# Reading a Nanobody Interface on an Aphid MADF Domain

## How the starting design sits

The target is a MADF domain-containing protein from the aphid *Macrosiphum euphorbiae*, and the binder is a nanobody. Every structure and every binding effect below is a computed estimate, not a measurement, and only experiments could confirm it.

Target sequence: MDWSDKRCIQLIHLYQEHPILWDPTNFEYKLNKKKFDVWCAIAKDMNAEVVDIRKKMESLLTSFRRERQREGTTSGMGKDEVYHSQWFGFQSMQFLNDKFKPRKTKNTETTSTKDVSITIV

Starting nanobody: QVQLVESGGGLVQAGGSLRLSCAASGRTEFINDMGWFRQAPGKEREFVAVVEVFLGITDYAHSVKGRFTISRDNAKNTVYLQMNSLKPEDTAVYYCAVDVMGYEDNEFAYWGQGTQVTVSS

Backbone model:
Amino acid sequence: MDWSDKRCIQLIHLYQEHPILWDPTNFEYKLNKKKFDVWCAIAKDMNAEVVDIRKKMESLLTSFRRERQREGTTSGMGKDEVYHSQWFGFQSMQFLNDKFKPRKTKNTETTSTKDVSITIV
Amino acid sequence: QVQLVESGGGLVQAGGSLRLSCAASGRTEFINDMGWFRQAPGKEREFVAVVEVFLGITDYAHSVKGRFTISRDNAKNTVYLQMNSLKPEDTAVYYCAVDVMGYEDNEFAYWGQGTQVTVSS
């Protein structure tokens, strides 16, 4: 499948519509069968394979994390010195802002369940 | 199917450090979580740490929080467990495990053979 910016934006919007895939506070977030069914539905809507859309979405998430970090690094500067991302997916992926945290510390307290925190690596 | 190979176990004095590695091979494209469990003699296997592959979300058992760090190398399909400030009660066989999409909810589908960690007083 060819990944134009348009096709990438379509994937981002479908991903956003399914919090089970990206929101650790979703009550079904740990249900791998349901997550798989959602990926299959997205793949069907896009006429693509699950493997391919997962790989692309992972790549988009990686790019988004890097662009967020670049803006965050410059946020304490004067207005004219702040980096503003021109990456095509940046605005479409803003719904993930609450889900990313600064670099994980050793003192994060969690239960035995998978935590709501996203580790930026 | 997914094959898991652990390494890095051994004997270490209390207060010391070890780093465990687990390399995944085979059909790795559907791995959702990679994690570590441990089993001491006469005890049930217990959760240690997990990282969600897609978003990088981590979680830890309370007993290891602040001392252990899980991380992943996406390019190598390898997960690491950095174990610092080791205590005799950390002595166990450590197992790598992966969860895959489409497998039973809240269960890990594939397990390594285990690596012994022994922490002496």

Residues are numbered sequentially along each chain, not by an antibody scheme. In the model, all three variable loops (CDRs) touch the target. In CDR1, binder Phe30 packs against target Phe36, Val50 and Val51. CDR2 places Phe54 and Leu55 among target helices, near Trp22, Trp39 and Leu61. CDR3 brings acidic residues to a lysine-bearing stretch: binder Glu104 forms a salt bridge with target Lys33, and Asp105 hydrogen-bonds to the backbone of target Asn32 and Lys33. From the framework, binder Arg72 pairs with target Glu58.

## The CDR2 tip and the acidic side of CDR3

Binder Phe54 packs on target Tyr15, Trp39, Arg54, Met57, Glu58 and Leu61. Is binding to the target diminished in the Phe54Tyr mutant?

Yes, it is predicted to be diminished, and the starting sequence remains the working design. The model finds no reliable placement for Tyr54, so no new contacts can be read. Perhaps the added hydroxyl is unwelcome in a largely apolar setting.

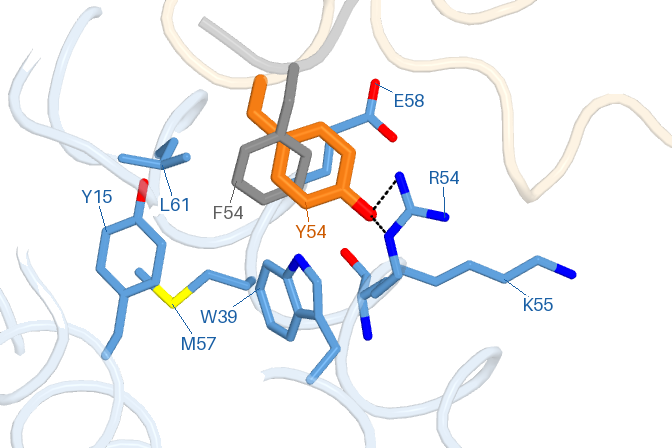
Phe54Tyr near target Tyr15, Trp39, Arg54 and Leu61, with the old side chain gray, the new one orange and the target's residues blue. Throughout, dashed lines are the polar contacts of just the one model drawn; the text counts only contacts that most of the models share.

Binder Asp99 hydrogen-bonds to target Asn32, while Asp105 packs on target Leu31 and Lys33 and bonds to the backbone of Asn32 and Lys33. If the working design acquires Asp99Glu and Asp105Glu together, which way would binding move?

Probably nowhere; the prediction stays flat, and the mutations are not carried forward. Glu99 keeps its bond to target Asn32, but Glu105 only grazes Lys33, and Glu104 loses its salt bridge. Binder Tyr103 now packs on target Phe36, which may offset the losses.

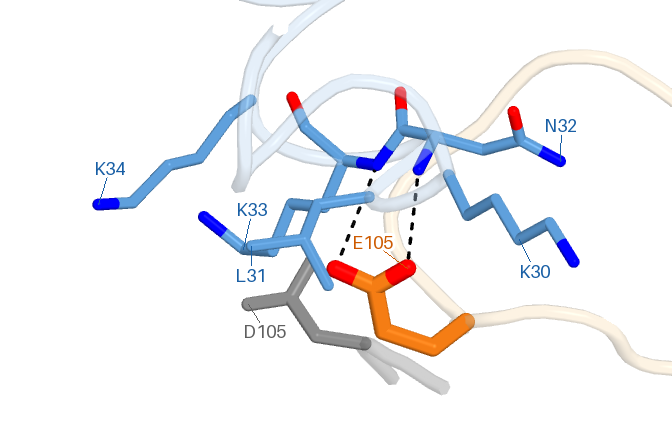
Asp105Glu near target Leu31, Asn32 and Lys33.

Return to binder Phe54, with its broad contacts on target Tyr15, Trp39, Arg54, Met57, Glu58 and Leu61. Would Phe54Leu be considered an affinity-maturing change?

Yes, it is predicted to mature affinity, and this mutant becomes the working design. Leu54 packs on target Trp39 and Glu58, and its backbone hydrogen-bonds to Arg65. Neighboring Leu55 gains target Phe100, while Gly56 loses a backbone bond to Thr119. A smaller apolar side chain seems to suit this spot, even with fewer direct contacts.

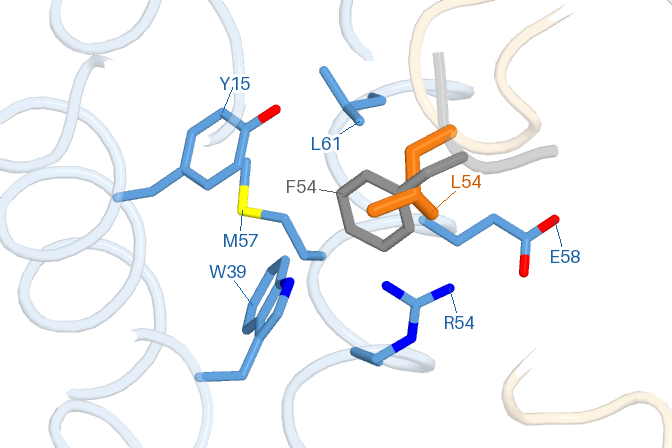
Phe54Leu near target Trp39, Arg54, Glu58 and Leu61.

Now Leu54Lys is paired with Asp99Asn. Leu54 packs on target Trp39 and Glu58, and Asp99 hydrogen-bonds to target Asn32. Is binding diminished in this double mutant?

Yes, greatly diminished by prediction, so the working design stands. Neither new residue has a dependable modelled position. A charged lysine may fit poorly where leucine met Trp39, but the pair cannot be untangled.

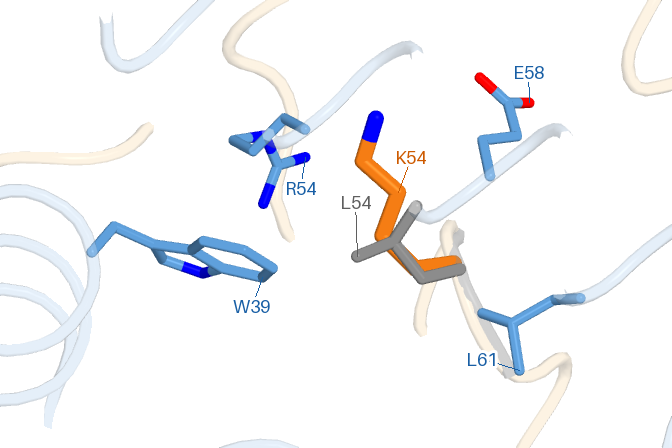
Leu54Lys, laid onto the earlier design's pose, near target Trp39, Arg54, Glu58 and Leu61.

## CDR1 and CDR2 across the helices

Three mutations arrive together: Ile31Met, Leu55Thr and Gly56Asp. The backbone of Ile31 bonds to target Arg54, Leu55 packs on target Trp22, Leu61 and Phe100, and Gly56 just brushes Arg65. In which direction would binding move?

Downward, most likely, and the working design is unchanged. The pose shifts. Met31 keeps the backbone bond, and Asp56 gains a salt bridge with target Arg65, but Thr55 holds only Phe100 and a backbone bond to Arg65. Threonine is smaller and more polar than leucine, so the lost packing on Trp22 and Leu61 may outweigh the new charge pair.

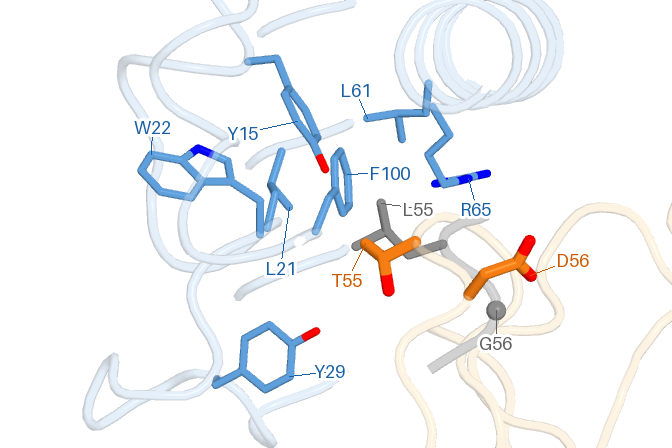
Leu55Thr and Gly56Asp near target Trp22, Leu61, Arg65 and Phe100.

Next come Gly56Leu, Val100Lys and Asn106Asp. All three old residues sit at the margin: Gly56 beside target Arg65, Val100 beside Asn32, and Asn106 beside Lys30 and Leu31. Would the set be considered affinity-maturing?

Yes, the model expects it to mature affinity, and the triple mutant becomes the working design. Leu56 packs on target Arg65, Lys100 still only skims Asn32, and Asp106 has no steady contact. The pose shifts: binder Met101 and Asn32 now pack on target Asn32, and Tyr103 on Phe36, while Asp105 loses contacts. The side chain that glycine lacked may help, though no single mutation can claim the gain.

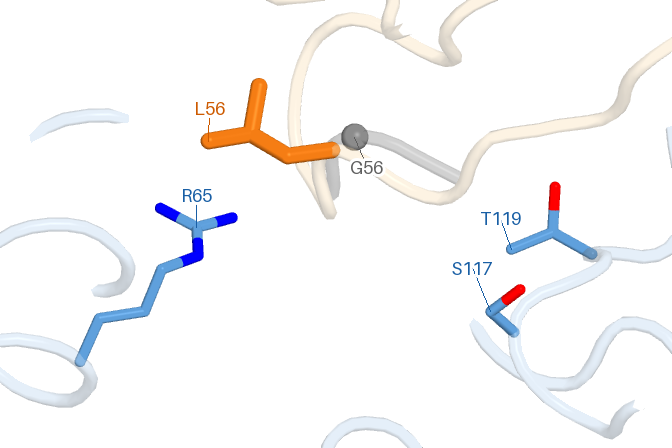
Gly56Leu near target Arg65, Ser117 and Thr119.

Consider Ile31Gln with Ile57Tyr. Ile31 offers a backbone bond to target Arg54, and Ile57 packs on target Pro24. Is binding diminished in this mutant?

Yes, strongly diminished by prediction, and it is set aside. Neither new side chain is placed with confidence, so the contacts cannot say which mutation matters more. Both replacements are more polar than isoleucine, which may be part of the cost.

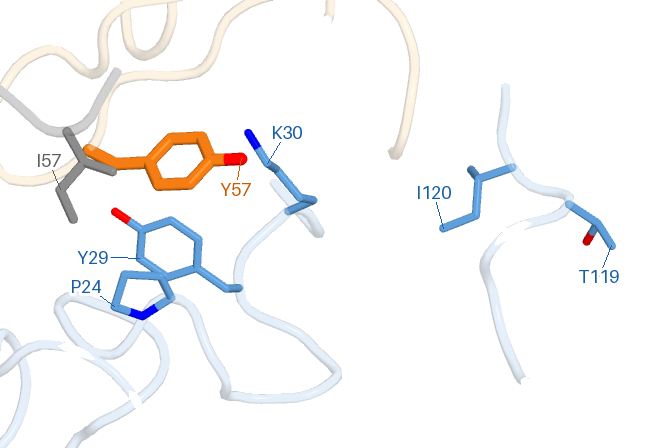
Ile57Tyr near target Pro24, Tyr29 and Lys30.

Suppose the working design acquires Phe30Leu and Leu55Gly. Phe30 packs on target Phe36, Val50 and Val51; Leu55 packs on target Trp22, Leu61 and Phe100 and has a backbone bond to Arg65. Where would binding go?

Downward, most likely, and by a large margin, so the working design is kept. No trustworthy pose emerges for either residue. Both changes remove apolar bulk, and glycine leaves no side chain at all to meet Trp22, a plausible reason for the drop.

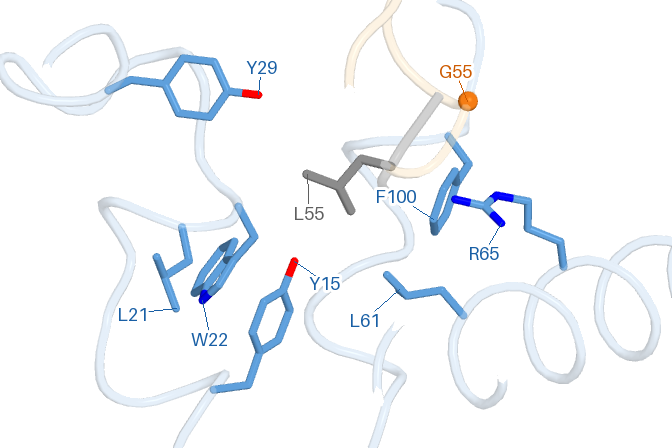
Leu55Gly, laid onto the earlier design's pose, near target Trp22, Leu61, Arg65 and Phe100.

Another triple mutant carries Leu54Gly, Gly102Val and Tyr103Ile. Leu54 packs on target Trp39 and Glu58, Gly102 lies lightly against Asn32, Lys33 and Phe36, and Tyr103 packs on Phe36 and hydrogen-bonds to Asp37. Would this be considered affinity-maturing?

No, it is predicted to erode affinity severely, and the working design holds. The new residues cannot be placed reliably. Losing leucine's packing and tyrosine's hydrogen-bonding group may both contribute, but their shares are unknown.

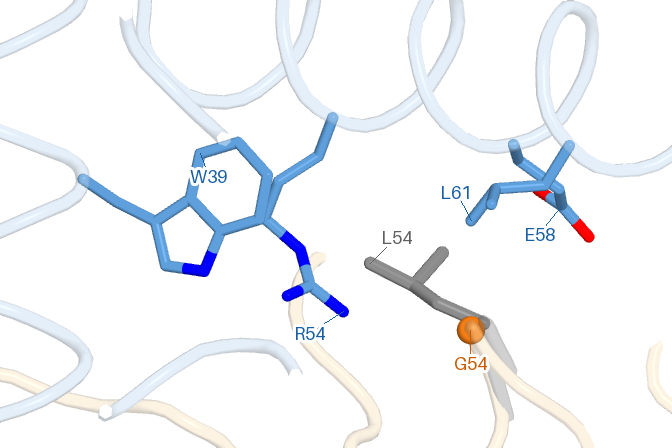
Leu54Gly, laid onto the earlier design's pose, near target Trp39, Arg54, Glu58 and Leu61.

## The center of CDR3

Binder Gly102 lies lightly against target Asn32, Lys33 and Phe36. Is binding diminished in the Gly102Tyr mutant?

Yes, diminished, according to the model, and the mutation is dropped. Tyr102 does pack on target Phe36, but the pose shifts, Tyr103 loses that same phenylalanine and Met101 loses Asn32. The bulky ring probably displaces its neighbors instead of adding to them.

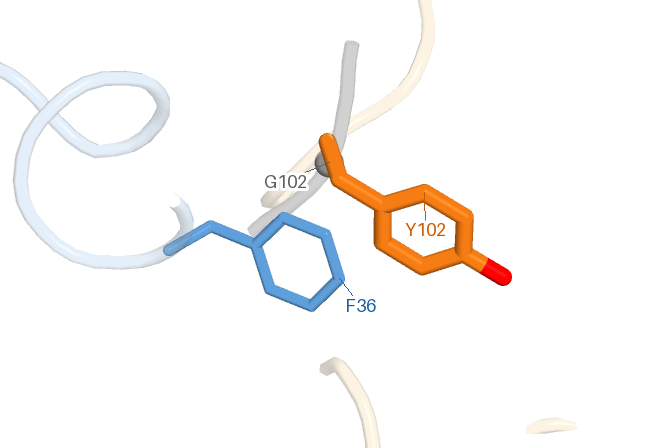
Gly102Tyr near target Phe36.

## CDR2 again, with its CDR3 neighbors

Take Leu54Ile with Leu55Phe. Leu54 packs on target Trp39 and Glu58, Leu55 on Trp22, Leu61 and Phe100, and both have backbone bonds to Arg65. Which direction would binding move?

Downward, most likely, and far, so neither mutation is kept. In a shifted pose, Ile54 packs on target Arg54 and Leu61 and keeps its backbone bond. Phe55 packs on Trp22, Leu96, Lys99 and Phe100 but loses Leu61 and its own backbone bond. Those losses hardly explain so large a fall.

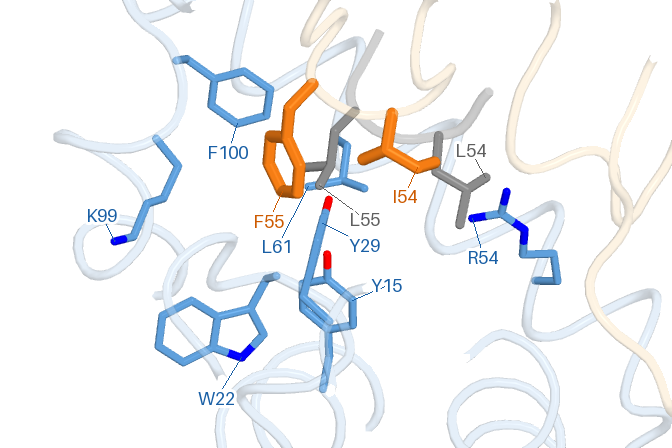
Leu54Ile and Leu55Phe near target Trp22, Arg54, Leu61 and Phe100.

Now Ile57Phe joins Lys100Glu. Ile57 packs on target Pro24, and Lys100 grazes target Asn32. Would the pair be considered affinity-maturing?

No, it is expected to erode affinity, and the working design persists. Phe57 keeps Pro24 and adds target Lys99, while Glu100 has no steady contact. The pose shifts, and binder Asn32 and Met101 lose their contacts with target Asn32. That loss may outweigh the extra packing, though the two mutations are not separated.

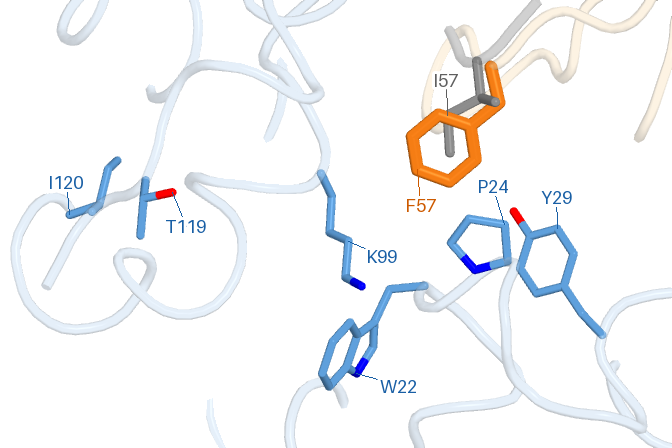
Ile57Phe near target Trp22, Pro24, Tyr29 and Lys99.

Leu55Val is tried with Gly102Ala. Leu55 packs on target Trp22, Leu61 and Phe100 and has its backbone bond to Arg65; Gly102 sits lightly by Asn32, Lys33 and Phe36. Is binding diminished?

Yes, heavily diminished by prediction, and the mutant is not adopted. Val55 retains Trp22 and the backbone bond but loses Leu61 and Phe100, and Ala102 only brushes Phe36. The pose shifts, giving binder Glu52 contacts with target Tyr29 and Lys35. Valine's shorter side chain is a likely contributor.

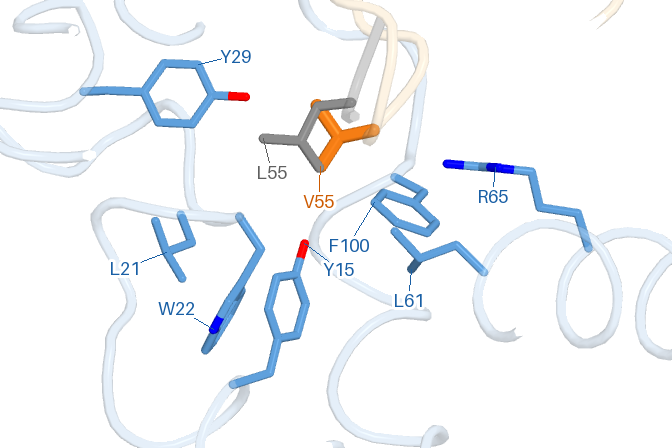
Leu55Val near target Trp22, Leu61, Arg65 and Phe100.

What if the working design acquires Val50Leu, Val53Ile and Lys100Asp? Val50 has no steady target contact, Val53 skims target Arg54 and Glu58, and Lys100 skims Asn32.

Binding most likely moves downward, and the mutations are left behind. Leu50 and Ile53 make no steady contact, and Asp100 still just skims Asn32. The pose shifts and binder Tyr103 loses target Phe36, but these small changes do not clearly account for the result.

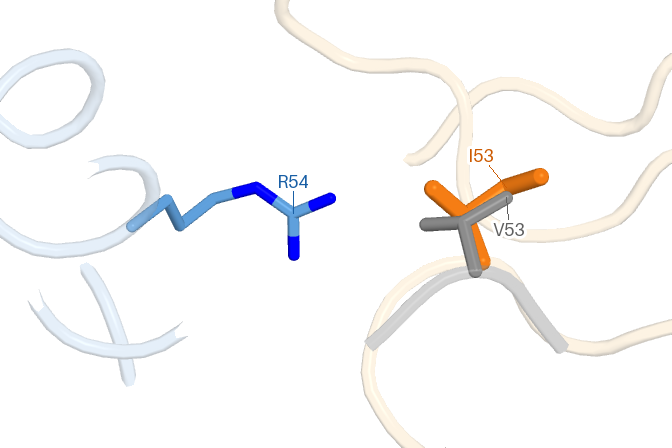
Val53Ile near target Arg54.

## The CDR3 core and its edge

Met101Leu comes with Tyr103Asp. Met101 packs on target Asn32, Lys35, Phe36, Trp39 and Arg54; Tyr103 packs on Phe36 and hydrogen-bonds to Asp37. Would this be considered an affinity-maturing change?

Yes, affinity is predicted to mature, and the double mutant becomes the working design. Leu101 keeps all of those partners except Asn32, and Asp103 lies loosely by target Asn32 and Lys33. In the shifted pose, Gly102 gains a backbone bond with target Asn32, Glu104 a salt bridge with Lys33, and Asp105 packing on Leu31. Extra negative charge near Lys33 may help, but the mutations are not tested apart.

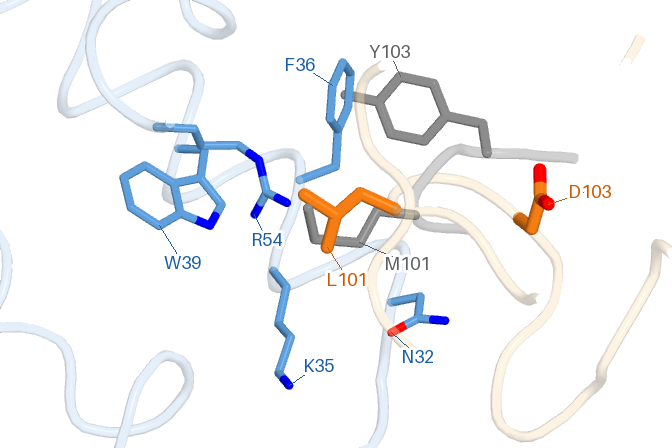
Met101Leu and Tyr103Asp, with the old binder laid onto the new pose, near target Asn32, Lys35, Phe36 and Trp39.

Three neighbors change at once: Leu54Asn, Leu55Tyr and Leu56Arg. Leu54 packs on target Trp39 and Glu58, Leu55 on Trp22, Leu61 and Phe100, and Leu56 on Arg65. Is binding diminished?

Yes, very much so by prediction, and the working design stays. Asn54 packs on target Leu61, Tyr55 on Arg65, and Arg56 on Trp22 and Lys99, with hydrogen bonds to their backbone. The pose shifts, however, and the salt bridges from binder Arg72 and Glu104 disappear. Replacing a run of apolar side chains with polar ones probably costs more than the new bonds return.

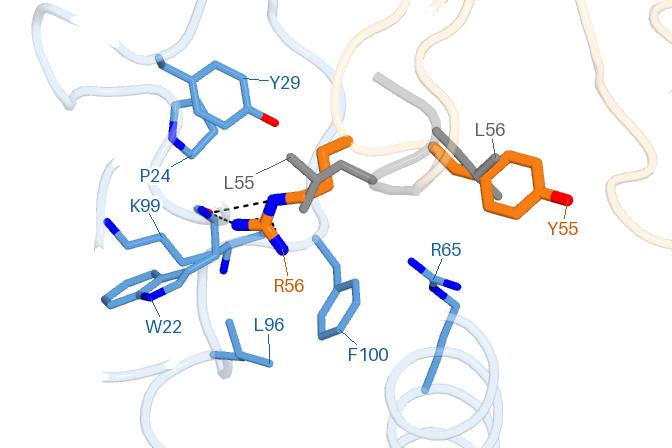
Leu55Tyr and Leu56Arg, with the old binder laid onto the new pose, near target Trp22, Arg65, Lys99 and Phe100.

Binder Glu107 has no steady target contact. If it becomes lysine, as Glu107Lys, which way would binding move?

Probably nowhere; the prediction is flat, and the mutation is not carried forward. Lys107 also makes no steady contact. The salt bridge between binder Glu104 and target Lys33 vanishes, yet the overall estimate hardly changes. A residue so far from steady contact may simply matter little.

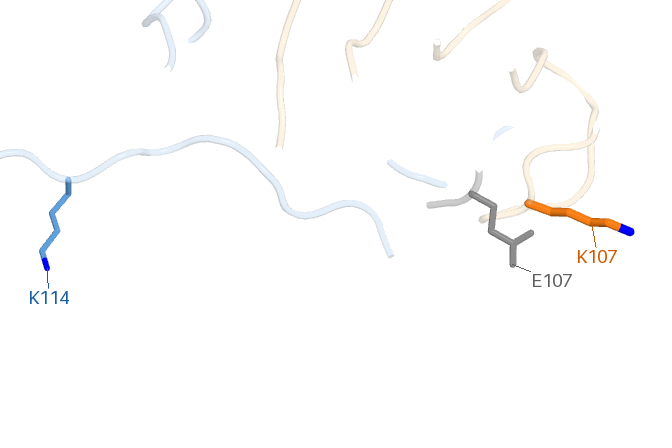
Glu107Lys near target Lys114.

The best design overall is therefore the Met101Leu, Tyr103Asp mutant, which also carries Phe54Leu, Gly56Leu, Val100Lys and Asn106Asp. It is predicted to bind far better than the starting design.

Final design: QVQLVESGGGLVQAGGSLRLSCAASGRTEFINDMGWFRQAPGKEREFVAVVEVLLLITDYAHSVKGRFTISRDNAKNTVYLQMNSLKPEDTAVYYCAVDKLGDEDDEFAYWGQGTQVTVSS

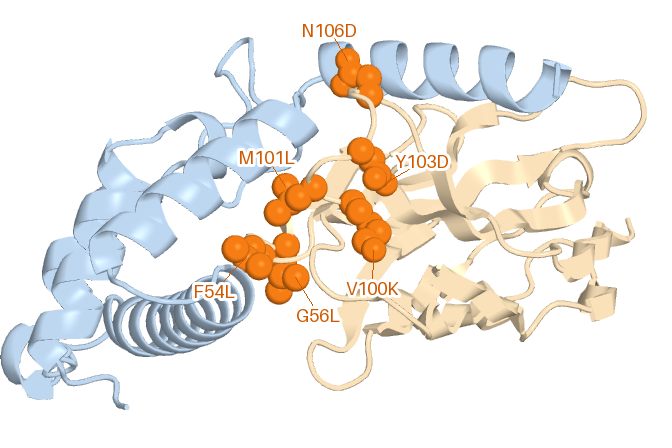
The whole final complex, with the target pale blue, the binder pale orange and the side chains that differ from the start shown as orange spheres.

## What this target wants from a binder

The predictions favor an apolar CDR2 tip. At position 54, leucine beats phenylalanine in a direct test, and tyrosine alone does worse than phenylalanine. Lysine, glycine, isoleucine and asparagine appear only in losing combinations. Position 55 favors leucine, which reaches target Trp22, Leu61 and Phe100; threonine, glycine, phenylalanine, valine and tyrosine all accompany losses, though never alone. Leucine at 56 and isoleucine at 57 belong to the best design, but their individual worth is unproven.

In CDR1, Phe30 covers target Phe36, Val50 and Val51, and keeping it is the cautious choice. In CDR3, an apolar residue at 101 sits among target Lys35, Phe36, Trp39 and Arg54, with leucine favored as part of a pair. Glycine is the safest choice at 102, where tyrosine alone hurts. Acidic residues at 99, 104 and 105 suit target Asn32 and Lys33, but the Glu104 salt bridge is lost in two mutants whose predicted binding stays flat, so it should not be treated as decisive.

What to avoid is polar or charged replacement of the CDR2 leucines, and bulk at 102. A new contact is not proof of a gain: several losing mutants form new hydrogen bonds or salt bridges while giving up apolar packing elsewhere.